# Side-chain changes in a minibinder against a HicB family antitoxin

The target was a type II toxin-antitoxin system HicB family antitoxin.

Target sequence: MKKNLPDRYFYPAVFIYEDGQEIAVDFPDLGVATSGTSEDDALLSARELLGCVMCGLEEDGEPIPAPSALSAIQPKENERVVLVDAYMPSVRLASVNRSVNRTVTLPAWLNAAALERNVNFSQVLQDALKHQLHLA

Starting binder sequence: QSKRKWSLKIMLYMFEHLAGRVPEEDREELYELFEEYKELFEEAGGGSREVGREYTLEMFALFRELRRRNQ

Predicted structure:
Amino acid sequence: MKKNLPDRYFYPAVFIYEDGQEIAVDFPDLGVATSGTSEDDALLSARELLGCVMCGLEEDGEPIPAPSALSAIQPKENERVVLVDAYMPSVRLASVNRSVNRTVTLPAWLNAAALERNVNFSQVLQDALKHQLHLA
Amino acid sequence: QSKRKWSLKIMLYMFEHLAGRVPEEDREELYELFEEYKELFEEAGGGSREVGREYTLEMFALFRELRRRNQ
């Protein structure tokens, strides 16, 4: 059922040019934004953002917003509408290897003691989990 | 309004995706920014498109800065 995900998504983005600022990139259908120091950088950042957002929507199981037609977006004089794509198999593969966060609660005294000794909480937790799960 | 295009689940996924692409010592900066926006998102009643948009802009800006530091 869930194996019918497309290899690519295409969404219009709005590149916004303002004096003294990086080039901003908005995805109006998705409500997300990024920026870049040049047009090349902005495009690559937008592709990475698009892939990340779409992968998250896929995992969330929510309906994916349909992309607007380019002609439906009316840019201002300092804006350009650009169609941006993301190649999803590579994004999904990287997602499998991503680090995840877990919020934990510690007794206040233990937290203070660990901070005073500059403990690396992430490494300690990883080592403990690997040990408990019998992963060398 | 916005139909839950932005949820804490998507915000967390984006943090985790970006954190996996920077050195471990830099991940705390991304986490602190994620936590700041999580609080703003919750204060806005959840589902705020404006908070979500600002989160993606700021998170990607920090991510790109961290990559530049480690080039």
């Amino acid at each position: 059922m869930k194996k019918n995900l497309p290899d690519r998504y295409f969404y219009p983005a709005v590149f916004i040019y303002e004096d003294g600022q990086e080039i901003a990139v908005d995805f109006p259908d998705l409500g997300v934004a990024t920026s870049g120091t040049s047009e090349d950088d902005a495009l690559l950042s937008a592709r990475e953002l698009l892939g990340c957002v779409m992968c998250g929507l896929e995992e969330d199981g929510e309906p994916i917003p349909a992309p607007s037609a380019l002609s439906a977006i009316q840019p201002k004089e300092n804006e350009r509408v650009v169609l941006v794509d993301a190649y999803m198999p590579s994004v999904r593969l990287a997602s499998v290897n991503r680090s995840v966060n877990r919020t934990v609660t510690l007794p206040a005294w233990l937290n203070a003691a660990a901070l005073e000794r500059n403990v690396n909480f992430s490494q300690v937790l990883q080592d403990a989990l690997k040990h408990q799960l019998h992963l060398a | 309004q916005s139909k839950r295009k932005w949820s804490l689940k998507i915000m967390l996924y984006m943090f985790e995706h970006l954190a996996g692409r920077v050195p471990e010592e830099d991940r705390e900066e991304l986490y602190e920014l994620f936590e700041e926006y999580k609080e703003l998102f919750e204060e806005a009643g959840g589902g705020s498109r404006e908070v979500g948009r600002e989160y993606t802009l700021e998170m990607f800006a920090l991510f790109r800065e961290l990559r530049r530091r480690n080039q």

Every structure and every effect reported here came from computational prediction, and none was measured.

## 1. Phe63Tyr

In mutant Phe63Tyr, predicted target binding was greatly enhanced. The starting binder could not be placed reliably on the target, but this variant could, with Tyr63 in binder helix 3 lying against target Glu48 and hydrogen bonding to it. Tyrosine adds only a hydroxyl to phenylalanine, so giving that carboxylate a donor probably helped anchor the helix. The variant became the template, the design on which further changes were made.

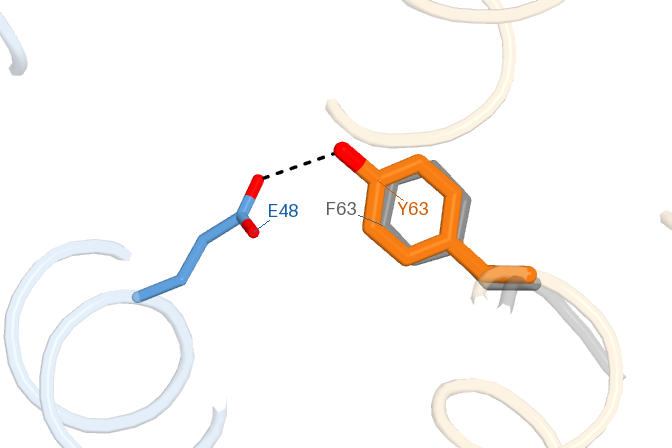
Phe63Tyr beside target Glu48, with the old side chain in gray, the new one in orange and the target in blue. Here and below, any dashes link polar atoms that lie close in one sampled model; only those that persist from model to model count as bonds in the text.

## 2. Ile10Val/Glu16Asp/Arg64Glu

The Ile10Val/Glu16Asp/Arg64Glu changes severely compromised predicted affinity and were dropped. In the template's helix 1, Ile10 touched target Asp60, while Glu16 formed a salt bridge with target Arg98 and touched target Val100. Binder Arg64, in helix 3, paired with target Glu22 and Asp41 and hydrogen bonded to target Ser35. The variant had no dependable placement. A glutamate facing two acids was a plausible cause, though it was not tested alone.

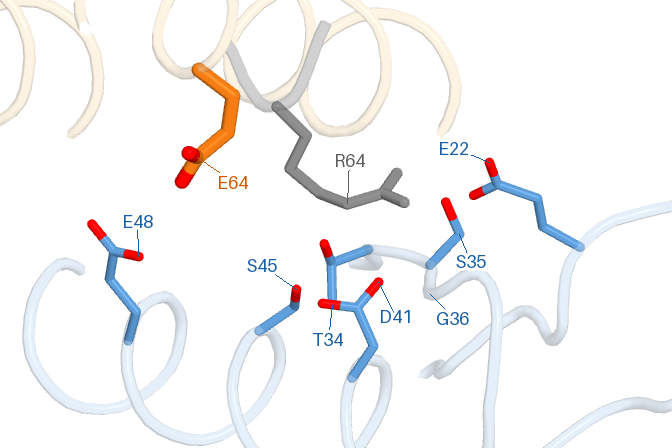
Arg64Glu with target residues including Glu22, Ser35 and Asp41.

## 3. Glu16Asp/Arg53Met/Arg64Phe

The computed annotation for Glu16Asp/Arg53Met/Arg64Phe was strongly affinity-reducing. In the template, Arg53 of helix 3 formed a salt bridge with target Asp26 and lay along target Gly31, Val32 and Ala33. The variant shortened Glu16 and removed two positive charges that had met target acids, which may explain why no clear complex emerged. The template was kept.

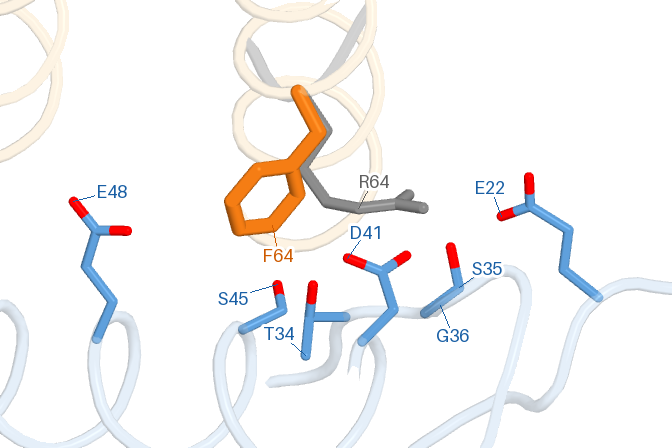
Arg64Phe, overlaid on the template's pose, near target Glu22, Ser35 and Asp41.

## 4. Glu16Asn/Arg49Lys/Thr56Ile

When it came to Glu16Asn/Arg49Lys/Thr56Ile, modelled binding got much worse, and the template stood. In binder helix 3, Arg49 had no lasting target partner, whereas Thr56 rested on target Val32 and hydrogen bonded to the backbone of target Ala33. Isoleucine lacks threonine's hydroxyl and asparagine lacks glutamate's charge, so either loss could have contributed to the variant's uncertain placement.

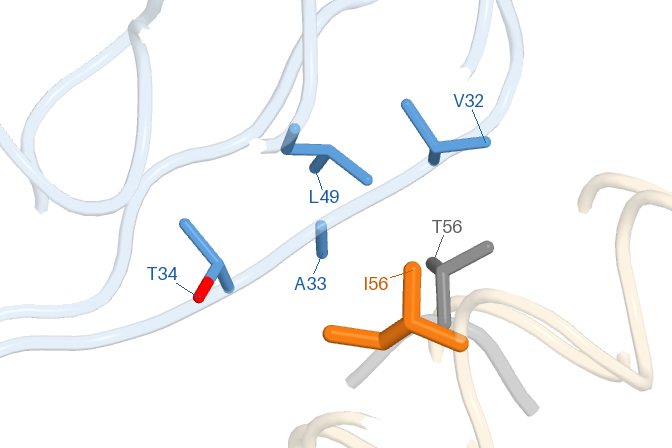
Thr56Ile with target Val32, Ala33, Thr34 and Leu49.

## 5. Arg4Ser

Predicted affinity for the Arg4Ser variant went down sharply. Arg4, in the binder's N-terminal loop, had hydrogen bonded to the backbone of target Leu30 and leaned on target Leu30 and Pro65. Serine made no persistent contact. The binder also shifted, separating its Tyr13 from target Arg98 and its Glu16 from target Val100, which suggested that the long arginine helped orient this template. Arg4 was retained.

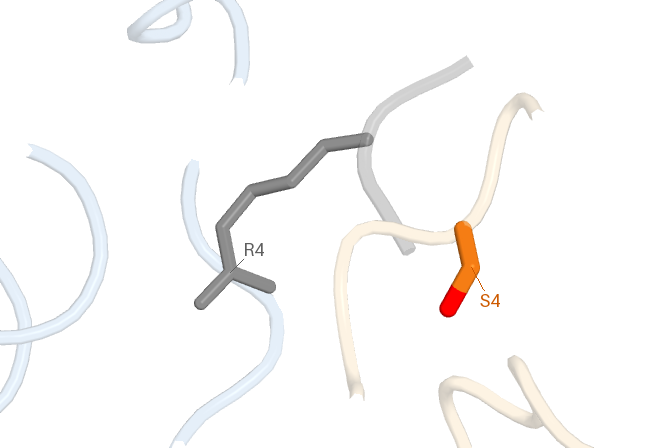
Arg4Ser, with the old binder overlaid on the new pose and no target residue near enough to draw.

## 6. Arg4Lys/Arg21Lys/Phe60Glu

What Arg4Lys/Arg21Lys/Phe60Glu did to predicted binding was weaken it greatly. In the template, Arg21 of helix 1 formed a salt bridge with target Glu48, and Phe60 of helix 3 covered target Glu48 and Leu49. The variant found no convincing position and was discarded. Both lysines conserved charge, so the likeliest culprit was the exchange of an aromatic ring for an acid beside target Glu48.

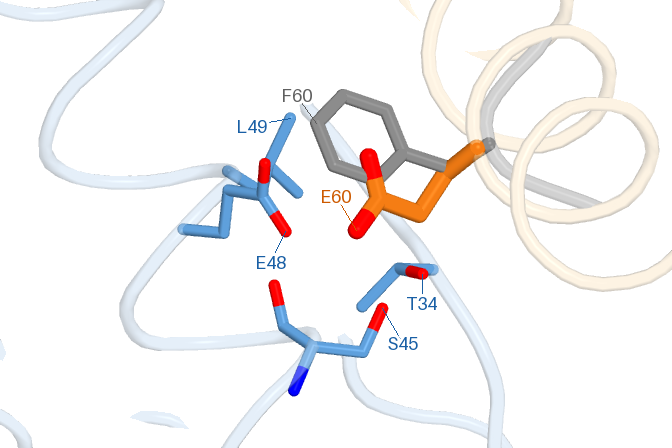
Phe60Glu, overlaid on the template's pose, with target Thr34, Ser45, Glu48 and Leu49.

## 7. Tyr13Trp/Glu16Lys/Thr56Ile

In mutant Tyr13Trp/Glu16Lys/Thr56Ile, computed target binding was greatly diminished. Template Tyr13, in helix 1, sat against target Cys52, Cys55, Gly56, Ser95 and Arg98. The variant gave no reliable complex and was set aside. A bulkier ring, a lysine facing target Arg98 and the missing hydroxyl at binder position 56 were all possible reasons.

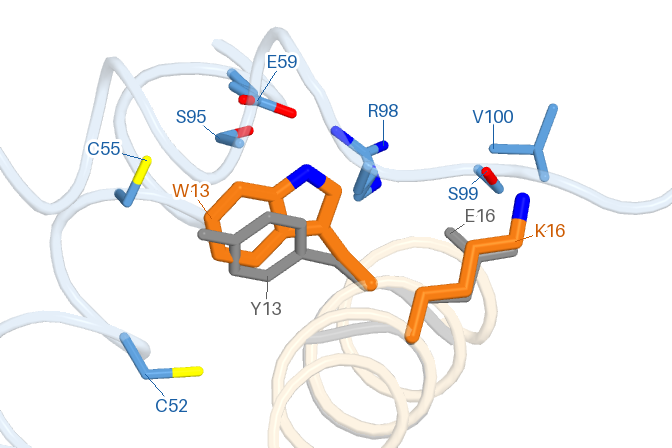
Tyr13Trp and Glu16Lys, overlaid on the template's pose, near target Cys52, Cys55, Arg98 and Val100.

## 8. Tyr13Met

The Tyr13Met change badly compromised predicted affinity. Replacing this one binder residue was enough to leave the binding mode unresolved. Methionine is hydrophobic but narrow and flexible, and probably could not reproduce the flat surface that tyrosine laid over target Cys52, Cys55 and Gly56. The template kept Tyr13.

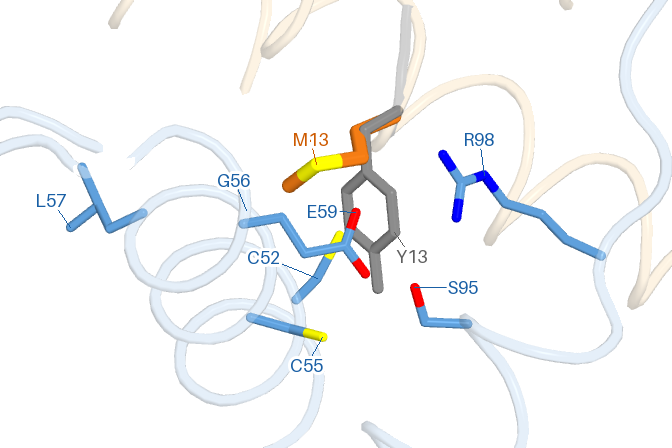
Tyr13Met, overlaid on the template's pose, near target Cys52, Cys55, Gly56 and Arg98.

## 9. Ser7Ala/Ile10Val/Glu16Lys

Ser7Ala/Ile10Val/Glu16Lys was annotated as strongly affinity-reducing in the prediction. Binder Ser7, in a loop, had only grazed target Asp60, which binder Ile10 contacted more fully. Lys16 put a positive charge where glutamate had paired with target Arg98. Repulsion there, or reduced packing by the smaller valine, may have cost the variant its defined position. None of the changes was kept.

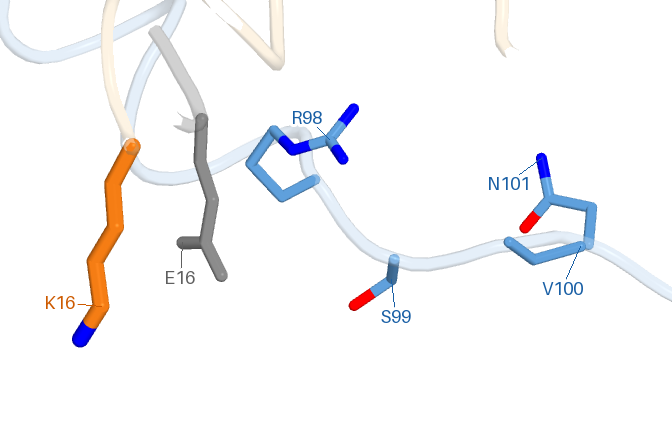
Glu16Lys with target Arg98, Ser99, Val100 and Asn101.

## 10. Ile10Lys/Glu16Asn/Arg64Tyr

With Ile10Lys/Glu16Asn/Arg64Tyr, expected binding to the target got far worse, and the template was unchanged. The variant could not be placed with confidence. It put a charge at a packing position and removed the charges that had paired binder Glu16 with target Arg98, and binder Arg64 with target Glu22 and Asp41. Their separate effects were not resolved.

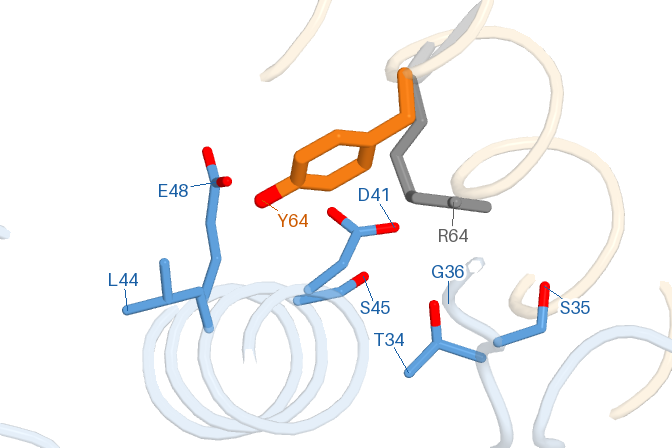
Arg64Tyr, overlaid on the template's pose, near target Ser35, Asp41 and Ser45.

## 11. Arg64Thr

Predicted affinity for the Arg64Thr variant fell steeply. No trustworthy complex remained, presumably because short, neutral threonine could not replace the arginine's links to target Glu22, Asp41 and Ser35. Losing Arg64 might therefore have sufficed to spoil variants 2, 3 and 10 as well. The arginine stayed in the template.

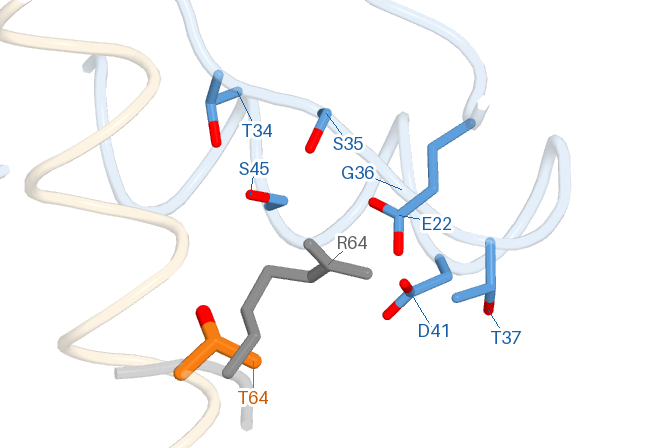
Arg64Thr with target residues including Glu22, Ser35 and Asp41.

## 12. Tyr13Leu

The effect of Tyr13Leu on modelled binding was to weaken it drastically. Like methionine, leucine left the binder without a settled position, and it was rejected. Together the two results suggested that hydrophobicity alone was insufficient over target Cys52 and Gly56, although they did not separate the value of tyrosine's ring from that of its hydroxyl.

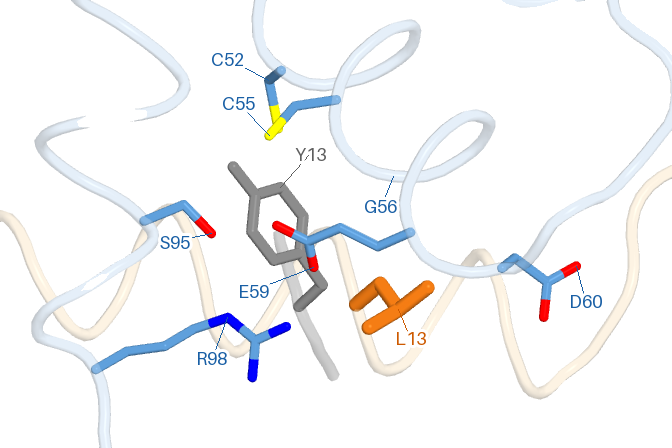
Tyr13Leu near target Cys52, Cys55, Gly56 and Arg98.

## 13. Thr56Val

In mutant Thr56Val, predicted target binding was severely diminished. Valine has nearly the shape of threonine, with a methyl in place of the hydroxyl, yet the binder's placement became uncertain. This pointed to the hydrogen bond with the backbone of target Ala33 as the important feature. The template kept Thr56.

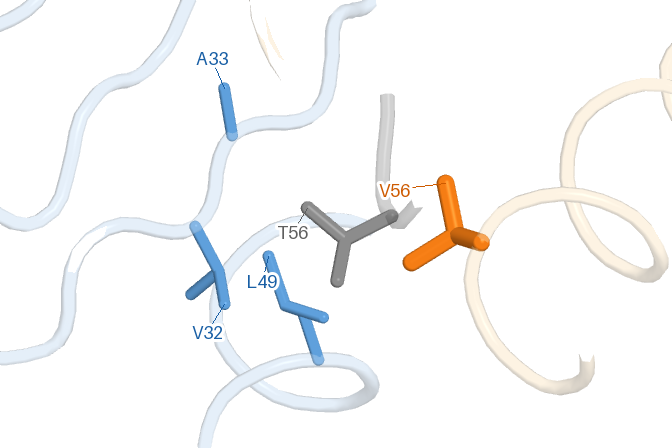
Thr56Val with target Val32, Ala33 and Leu49.

## 14. Lys5Arg/Glu16Leu/His17Tyr

The Lys5Arg/Glu16Leu/His17Tyr changes boosted predicted affinity, and this variant became the template. In the binder's loop, Arg5 formed a salt bridge with target Glu62, where lysine had found no regular partner. In helix 1, Tyr17 kept histidine's contact with target Cys52 and added packing and a hydrogen bond to target Glu48. Binder Ile10 gained contact with target Gly56 and Leu57, and binder Leu12 with target Leu135.

There were losses too. Binder Leu16 had no stable contact, binder Tyr13 left target Arg98, and binder Arg21 lost its salt bridge to target Glu48. The new interactions apparently outweighed these, though no single change could be credited. The Glu16 salt bridge was dispensable, at least in this combination.

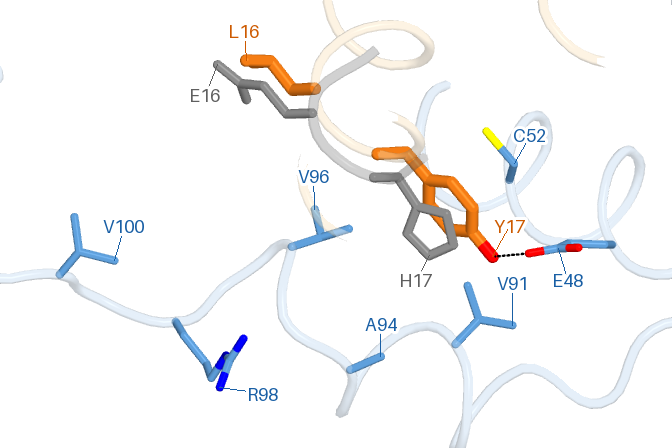
His17Tyr and Glu16Leu near target Glu48, Cys52, Arg98 and Val100.

## 15. Tyr37Phe

The computed annotation for Tyr37Phe was roughly affinity-neutral. Neither side chain at this position in binder helix 2 engaged the target consistently, so the hydroxyl probably had little to offer the interface. The change was not carried forward.

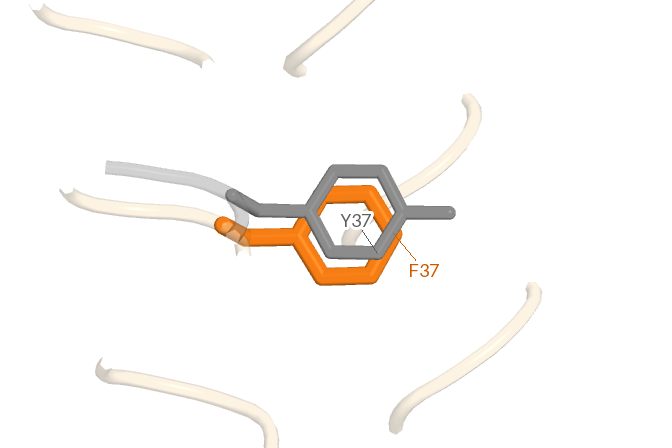
Tyr37Phe, with no target residue near enough to draw.

## 16. Ile10Leu/Arg21Asn/Arg64Lys

As for Ile10Leu/Arg21Asn/Arg64Lys, predicted binding stayed about where it was, and the template was kept. Binder Leu10 held on to target Gly56 but not Leu57. Binder Asn21 hydrogen bonded to target Arg98, where arginine had only brushed target Glu48, Val91 and Ala94. Binder Lys64 lost the bridge to target Glu22 but retained target Asp41 and the Ser35 backbone, and added a hydrogen bond to target Ser45. Unlike the earlier replacements of Arg64, lysine is long and positive, which probably explained its tolerance, although the accompanying changes may have compensated.

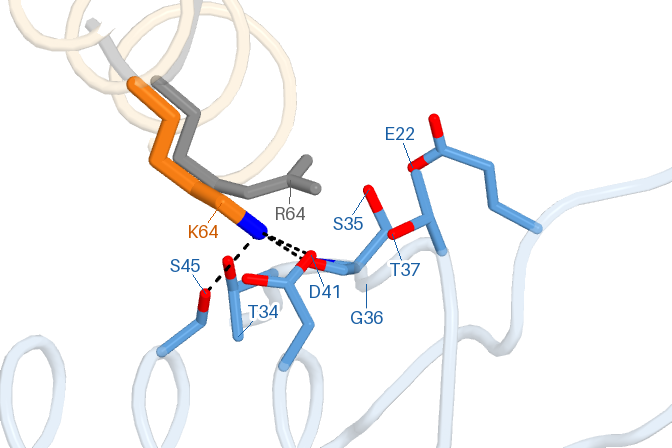
Arg64Lys near target Glu22, Ser35, Asp41 and Ser45.

## 17. Leu57Val

Predicted affinity for the Leu57Val variant dropped sharply. Leu57, in binder helix 3, had rested on target Ala33 and Thr34, with a main-chain hydrogen bond to Ala33. Valine kept only the Ala33 packing, while binder Arg53 gained a contact with target Gly31. The shorter, beta-branched side chain may have seated the helix less well against the target strand. Leucine was retained.

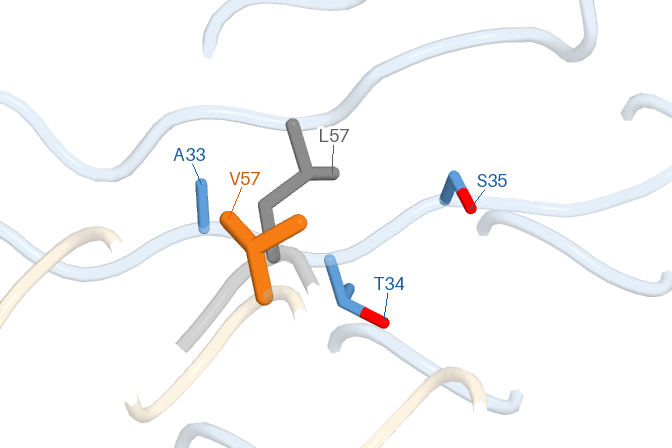
Leu57Val with target Ala33, Thr34 and Ser35.

## 18. Phe60Gln

What Phe60Gln did to computed binding was weaken it severely. The template's ring had spanned target Thr34, Glu48 and Leu49, and with glutamine no well-defined complex appeared. Since glutamine is neutral, loss of the large nonpolar surface seemed damaging even without the added charge of variant 6. The change was dropped.

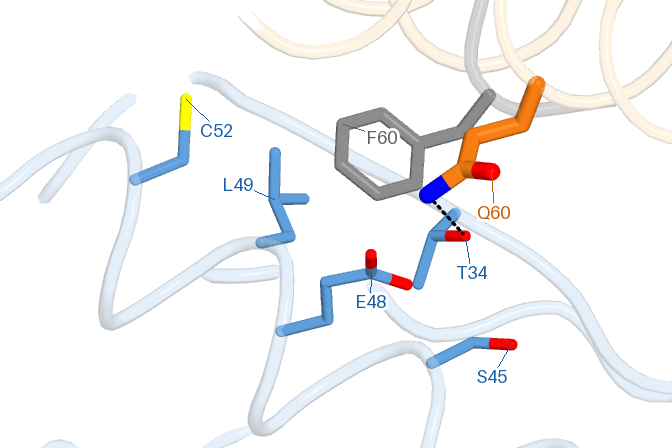
Phe60Gln near target Thr34, Glu48 and Leu49.

## 19. Thr56Ser

In mutant Thr56Ser, predicted target binding was essentially preserved. Binder Ser56 still touched target Val32 and hydrogen bonded to the backbone of target Ala33. Set beside Thr56Val, this implied that the hydroxyl mattered and the methyl was optional. With no clear gain, the template kept threonine.

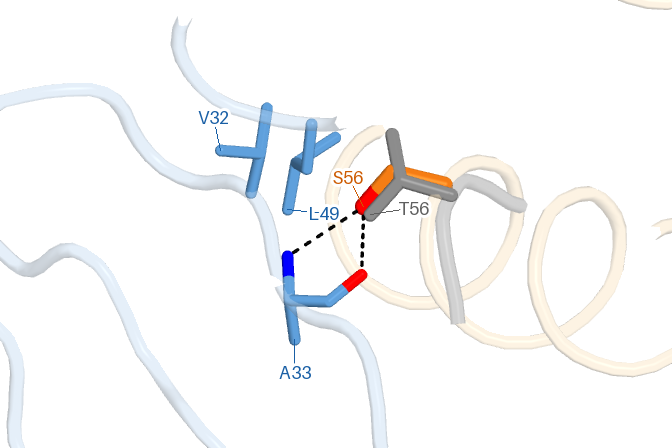
Thr56Ser with target Val32, Ala33 and Leu49.

## Final design

The best design was variant 14, carrying Lys5Arg/Glu16Leu/His17Tyr/Phe63Tyr relative to the start. Its interface was modelled with confidence, and its predicted binding was far better than that of the starting binder.

Final sequence: QSKRRWSLKIMLYMFLYLAGRVPEEDREELYELFEEYKELFEEAGGGSREVGREYTLEMFALYRELRRRNQ

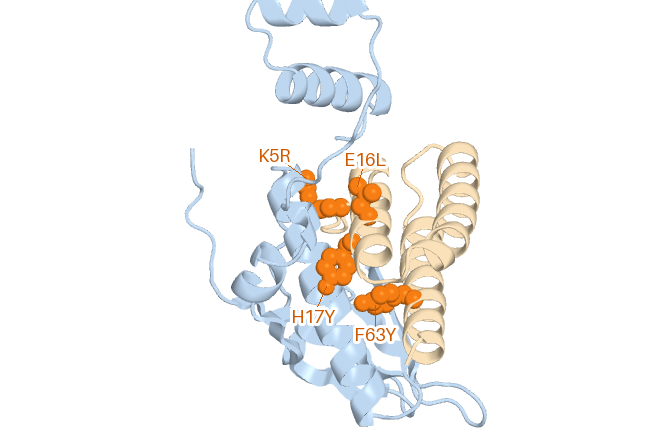
The whole final complex, with the target in pale blue, the binder in pale orange and the side chains that differ from the start as orange spheres.

## What the target wanted from a binder

The predictions favored a binder that engaged through helices 1 and 3. Along helix 3, they favored a small hydroxyl-bearing residue at 56 for the target Ala33 backbone, leucine at 57 against target Ala33 and Thr34, and phenylalanine at 60 over target Glu48 and Leu49. Tyrosine at 63, bonding to target Glu48, gave the only gain traced to a single change. Position 64 suited a long cation near target Asp41, either arginine or possibly lysine. Binder Arg53 paired with target Asp26 but was never changed alone.

In helix 1, the predictions favored tyrosine at 13 over target Cys52, Cys55 and Gly56. Binder Tyr17, a further donor to target Glu48, was favored jointly with Leu16 and with loop residue Arg5, which reached target Glu62.

The binder changes they disfavored were aliphatic replacements for Tyr13, loss of the hydroxyl at 56, valine at 57, polar residues at 60, and neutral or acidic residues at 64. Shortening Arg4 to serine was also costly in the earlier template, although Arg4 was not among the final design's contacts.